Binding a helical face of a RelE/ParE toxin

The surface covered by this 93-residue minibinder is a mostly helical face of a type II toxin-antitoxin system RelE/ParE family toxin. Aromatic and aliphatic side chains form a hydrophobic patch there, bordered by charged groups. All structures here are computed models, so every effect on binding is a prediction, not a measurement.

Target sequence: MGYSVRFTQYARNDLARLYDWLLQRAESGFTVVERALQAIRDGVTVLALAPLSCRKAVPADPFLRELVIGFGASGYVLLFEVESNQVVTVLAVRHQREDDYH

Starting binder: ELLTPKEAKKVLKKLAKEVKKASKKGKYDPKARYVLRDPNGNEMRLPVKVFVDEDGNTKKDAEKKLSLGIRLYLAVMGTEEELKKYEEELKKQ

Structure prediction before any mutation:
Amino acid sequence: MGYSVRFTQYARNDLARLYDWLLQRAESGFTVVERALQAIRDGVTVLALAPLSCRKAVPADPFLRELVIGFGASGYVLLFEVESNQVVTVLAVRHQREDDYH
Amino acid sequence: ELLTPKEAKKVLKKLAKEVKKASKKGKYDPKARYVLRDPNGNEMRLPVKVFVDEDGNTKKDAEKKLSLGIRLYLAVMGTEEELKKYEEELKKQ
């Protein structure tokens, strides 16, 4: 079992903002950053192994899913699409307080 | 291509020299990026100003911040083996 995970250009641009967020947390010490990095690693693993276990982003489309990577009271959301050739395409990566992918 | 924390240190020195040269010529670019990429077209762009100030001096924790960017790139676009190898080399420092 396994899915190939890829990122659209839009999602890759979102990763720059994720890096900026991690840098802001690093001002409080790198322990918080290490936890966040581990959560991101685990999330990508979930997408590769079991993307259909993630919740639907909208009720009408069973292949448009999202994964919330929780970290305290906030987190990251990966919006992704499950394709027929066992490919997961990540469409957006946002911090939980962003509503710009709806 | 960055495969080790040693190469990351070399990158910081190179970026510092490039920023210093550009600044002396009045051509400092605050939007300059360091690009991590592989042959498959995966890339991640890191802002140079995180690591080096406009005078070409290395900023506080620049090495740790660059390594964080490399580890994020490997966690998302690399393999678990590549990431573990990088992290093991970091612990030797």

At the start, the binder's second strand lies against target Y19, its second helix covers the hydrophobic patch, and its third helix meets target R41. Each variant carries mutations to the incumbent, meaning the best binder so far, and they are carried forward only if the variant replaces it.

What happens with L72→I and E80→Y?

Result: Predicted binding is greatly reduced, and the variant cannot be placed reliably on the target. In the incumbent, L72 nestles among target L18, Y19, L22, L37 and I40, while binder E80 forms a salt bridge with target R41. Isoleucine branches closer to the backbone and tyrosine lacks the negative charge, so either could be responsible.

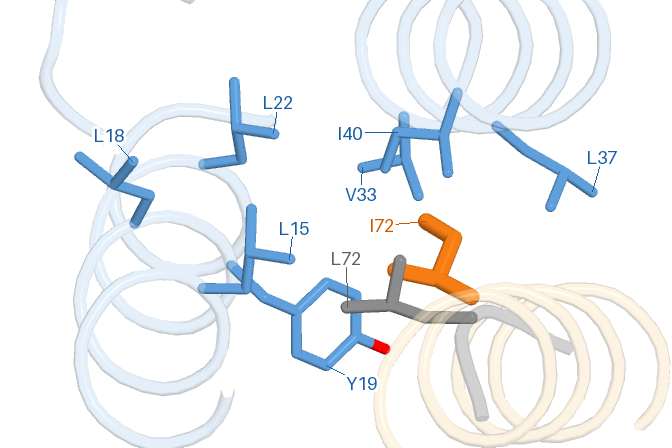
L72→I among target residues including Y19, L37 and I40, with the old side chain gray, the new one orange and the target's residues blue. In every panel, a dashed line is a polar contact in that particular model; the text follows the consensus of the predictions, so the two can differ.

How does the binder fare with L3→P, P39→K and K49→H?

Result: Predicted binding is improved, and this variant becomes the incumbent. All three positions lie in loops, and none had a steady target contact. Only H49 now reaches the target, just brushing its D20. So faint a contact does not clearly explain the gain.

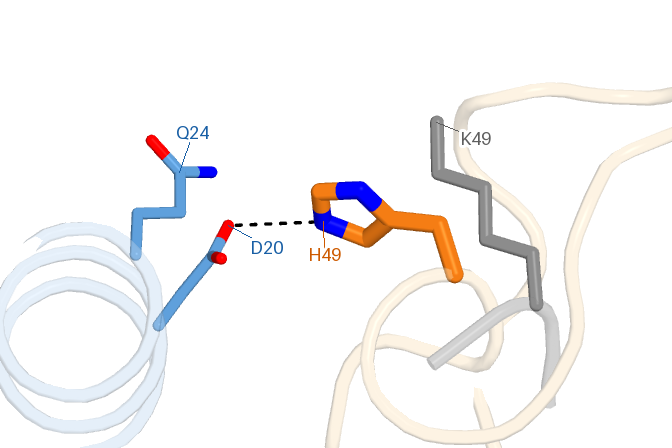
K49→H beside target D20 and Q24.

What follows from H49→W with R71→W?

Result: This is expected to be a much weaker binder. No dependable model of the complex emerges. R71, on the binder's second helix, normally pairs with target E34 and rests against target L37. Tryptophan cannot form that salt bridge, and a second bulky ring near target D20 may also fit poorly.

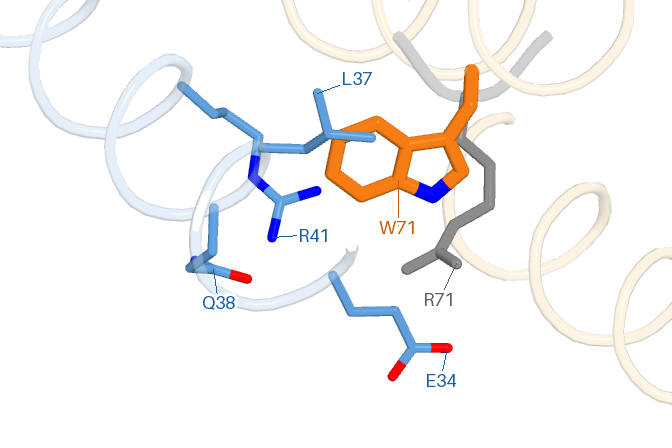
R71→W with target E34, L37, Q38 and R41.

What do F51→L and E87→P do together?

Result: The pair is expected to hurt. Binder loop position 51 grazes target Y19 with either side chain, but position 87 loses its salt bridge to target R41. That loss, along with proline's tendency to disrupt a helix, is a plausible cause.

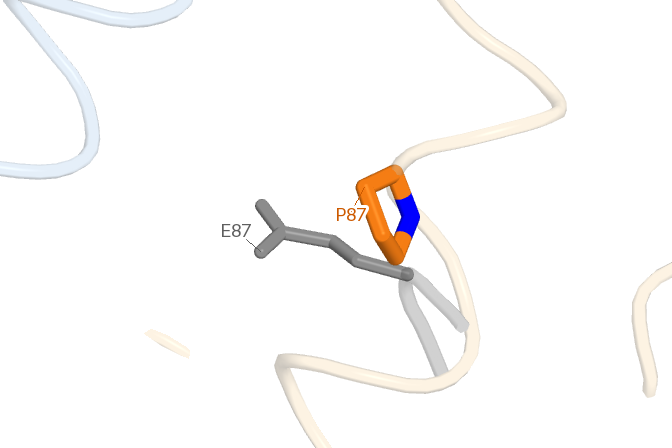
E87→P, with the old binder laid onto the new pose and no target residue near enough to draw.

How do H49→L and L72→F affect binding?

Result: Predicted binding is sharply reduced. L49 gives up the light touch on target D20. F72 keeps leucine's contacts with target Y19 and L37 and adds L15, A36 and I40, while binder R33 gains a salt bridge to target D20. These added contacts do not explain the decline, and they show that touching more need not mean fitting better.

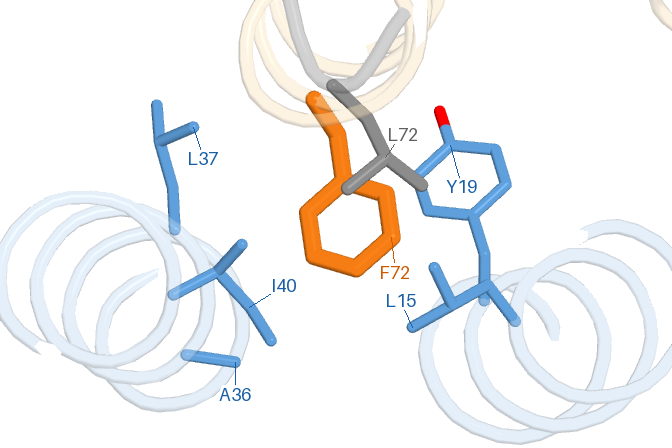
L72→F among target L15, Y19, A36, L37 and I40.

What about M44→V, H49→N and A75→W?

Result: A far weaker binder is expected, with no trustworthy placement on the target. In the incumbent, M44 on the second strand leans on target L15, and H49 skims target D20. Binder A75, on the second helix, sits just within reach of target L37, R41 and V44. Tryptophan may be too large there, though its effect is not isolated.

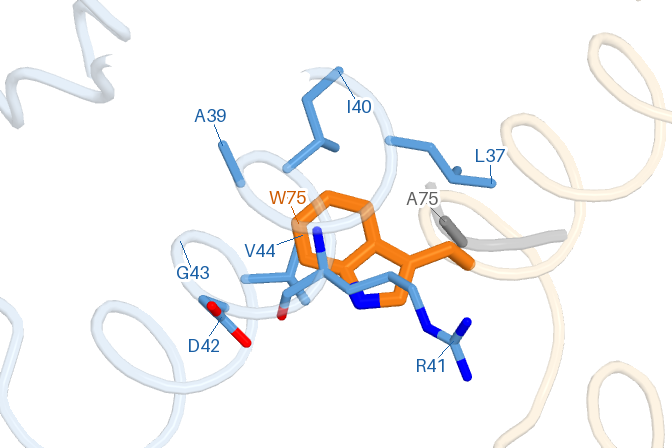
A75→W, with the variant laid onto the earlier design's pose, near target residues including L37, R41 and V44.

Where do R45→P and E80→R leave the design?

Result: It is expected to be a stronger binder, and both mutations enter the incumbent. Strand position 45 trades a faint contact with target A16 for one with target N13. R80 lies against target R41 despite their like charges, and makes a salt bridge to target D42 and a hydrogen bond to target T45. These may offset the lost pairing with R41, but the proline could also supply the gain.

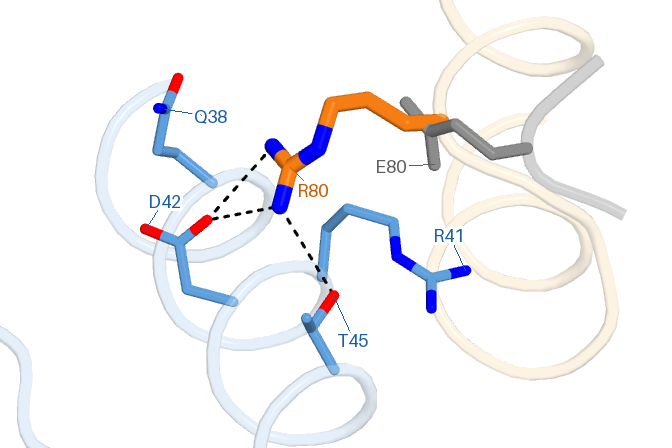
E80→R with target Q38, R41, D42 and T45.

What is the effect of R33→F and L46→V?

Result: They are expected to hurt badly. F33, on the first strand, gains a contact with target A16, and V46 still meets target Y19. However, binder L68 leaves target Y19 and L22 for F30, and binder L72 loses target L18. The strand mutations may therefore alter how the second helix sits.

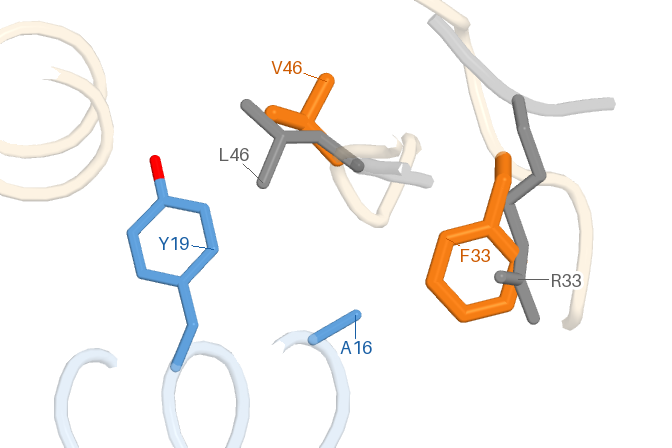
L46→V and R33→F beside target A16 and Y19.

How does a variant with G69→I and R71→H compare?

Result: Its predicted binding is much reduced, and its position on the target is uncertain. Binder G69 lies at the edge of contact with target Y19, so isoleucine may crowd that spot. Histidine is shorter than arginine and mostly neutral, making it an unlikely substitute in the salt bridge to target E34.

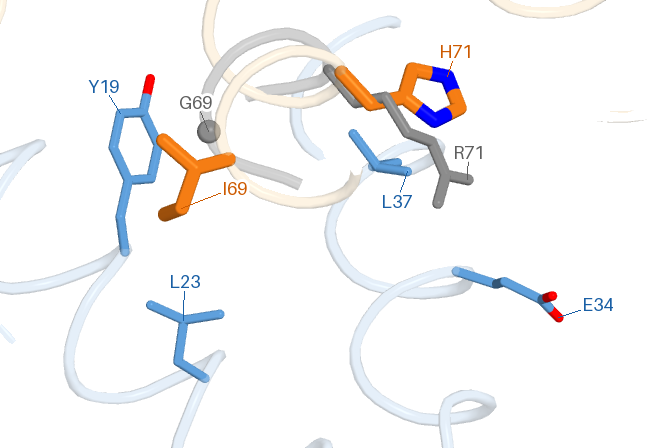
R71→H and G69→I with target Y19, L23, E34 and L37.

What comes of M44→L with R80→E?

Result: The pair is expected to help, giving a new incumbent. L44 rests on target R12 and A16, where methionine met L15, and E80 restores the salt bridge to target R41. Nearby, binder P45 settles on target A16, while binder P47 touches target D20 and binder H49 hydrogen-bonds to it. Since position 80 is back to its starting residue, L44 and P45 together account for the advance over the last incumbent with E80, perhaps by seating the strand better.

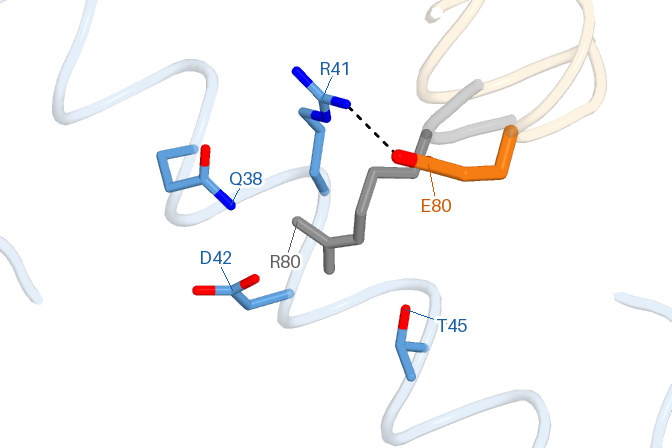
R80→E beside target Q38, R41, D42 and T45.

What happens when E43→Q, F51→Y and K64→G are combined?

Result: Predicted binding falls steeply, and no convincing complex forms in the model. Binder K64 had covered target F30 and paired with target E34. Glycine can do neither and may loosen the second helix. Binder E43 bonds to target R12 through the backbone and binder F51 only grazes target Y19, so those mutations seem less likely causes.

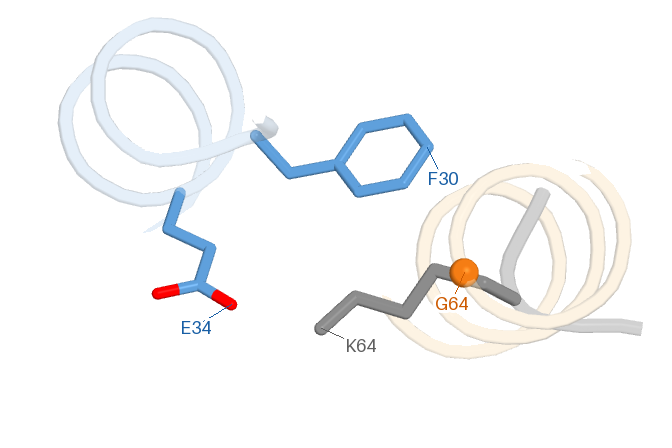
K64→G with target F30 and E34.

How does the design respond to E80→W and L83→S?

Result: It is expected to be a much weaker binder. W80 touches target R41 without a salt bridge, and the small S83 hardly reaches the arginine that leucine had lain against. The binder's second strand also loses contacts with target R12 and A16, suggesting that the disturbance spreads beyond the third helix.

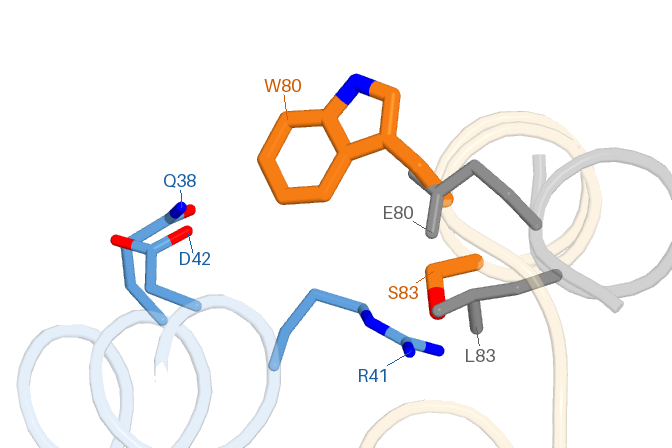
E80→W and L83→S near target Q38, R41 and D42.

What do P45→R and L68→G bring?

Result: These mutations are expected to hurt severely, leaving the binding arrangement unresolved. The incumbent's P45 sits on target A16, and its L68 covers target F30 and V33. Glycine removes that hydrophobic side chain and favors helices poorly, although the return to arginine at 45 may contribute too.

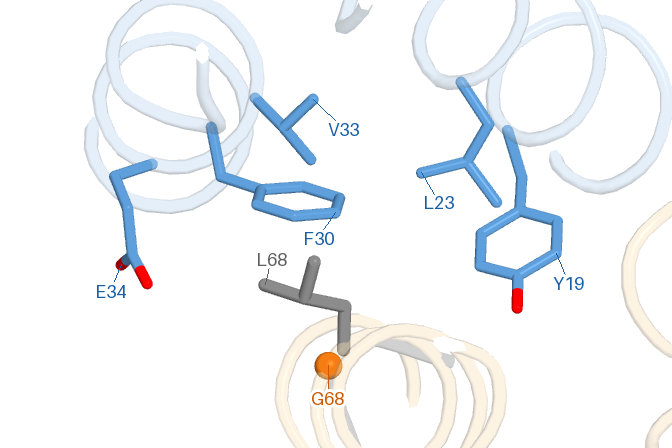
L68→G, with the variant laid onto the earlier design's pose, near target Y19, L23, F30, V33 and E34.

What if the mutations are L66→V and R71→P?

Result: Predicted binding is greatly reduced, with no reliable fit to the target. Binder L66 has only marginal contact with target Y19, whereas binder R71 engages target E34 and L37. Proline removes the charge and probably distorts the helix that carries much of the interface.

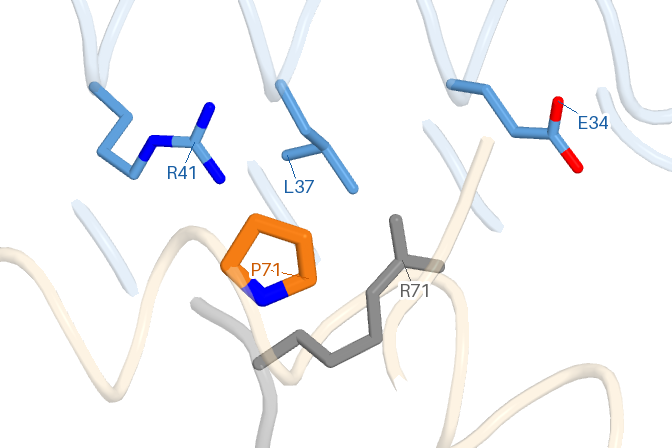
R71→P beside target E34, L37 and R41.

How do P45→S and R71→N perform?

Result: A weaker binder is expected. S45 keeps just a trace of proline's contact with target A16, and N71 holds neither target E34 nor L37. Binder L68 picks up target L37 and binder A75 meets target R41, which may partly cushion the loss.

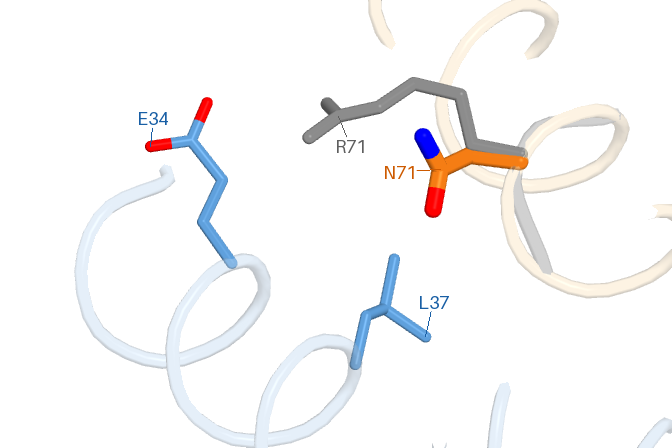
R71→N with target E34 and L37.

What is the outcome of H49→I with V50→R?

Result: The pair is expected to hurt greatly, and the model finds no settled placement. Isoleucine cannot make histidine's side-chain hydrogen bond to target D20. Arginine brings a long, charged side chain to where valine lay against target Y19 and L23. Either change could unseat this loop.

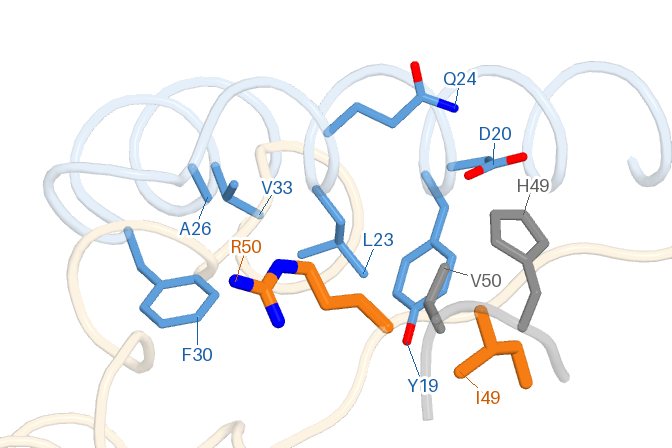
H49→I and V50→R, with the variant laid onto the earlier design's pose, near target residues including Y19, D20 and L23.

What changes with F51→V and E80→L?

Result: Predicted binding is strongly reduced. V51 loses the slight contact with target Y19, and L80 scarcely reaches target R41. The binder shifts, and its E43 and L44 let go of target R12. New contacts appear, including binder R33 with target D20, but apparently do not compensate.

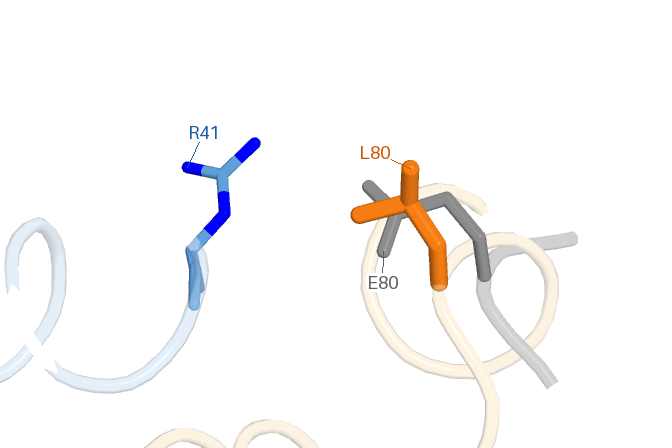
E80→L beside target R41.

How does the binder do with T58→I, R71→K and L72→F?

Result: It is expected to be far weaker. Loop position 58 stays clear of the target. K71 still touches target L37 but, despite its positive charge, loses the salt bridge to target E34. F72 meets target V33 in place of L15, and binder P45 loses target A16. Arginine's reach and leucine's shape may both matter.

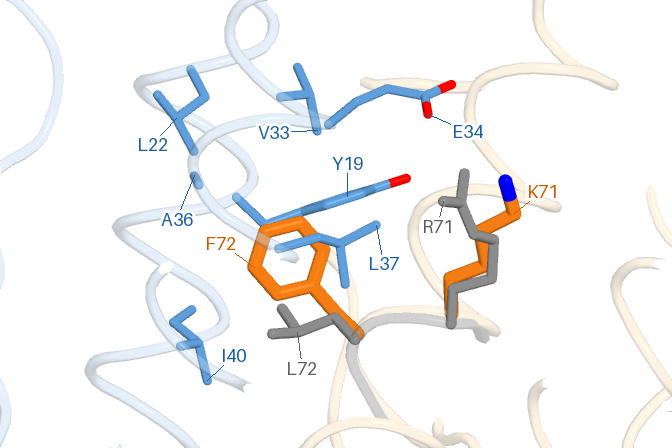
L72→F and R71→K among target residues including Y19, V33, E34, L37 and I40.

The best design overall carries L3→P, P39→K, M44→L, R45→P and K49→H. It is expected to be a much stronger binder than the start, and its interface is modelled with confidence.

Final binder: ELPTPKEAKKVLKKLAKEVKKASKKGKYDPKARYVLRDKNGNELPLPVHVFVDEDGNTKKDAEKKLSLGIRLYLAVMGTEEELKKYEEELKKQ

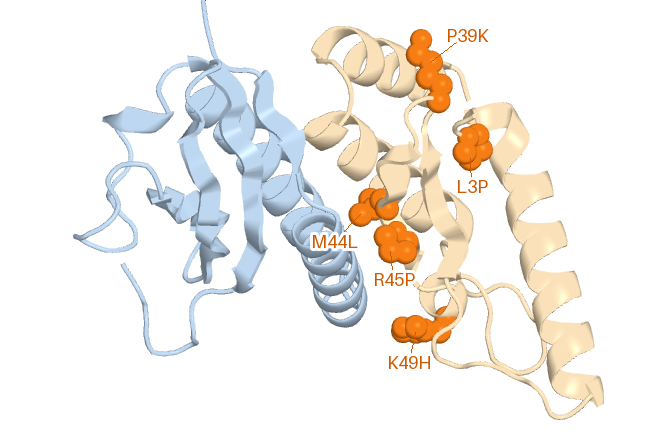
The whole final complex, with the target pale blue, the binder pale orange and the side chains that differ from the start as orange spheres.

The predictions favor a binder with an aliphatic center: L68 against target F30 and V33, L72 among target L15, Y19, L37 and I40, and L46 and V50 around target Y19. Along the strand and adjoining loop, they favor L44 and P45 over target A16, with H49 hydrogen-bonding to target D20.

At the rim, the predictions favor complementary charges: binder K64 and R71 for target E34, and binder E80 and E87, supported by L83, for target R41. Arginine at binder position 80 also appears workable, pairing with target D42.

They argue against replacing binder R71, putting isoleucine or phenylalanine at 72, placing hydrophobic residues at 49 or 80, and introducing glycine or proline into the contacting helices. Because every variant combines mutations, each of these single-position preferences remains an inference.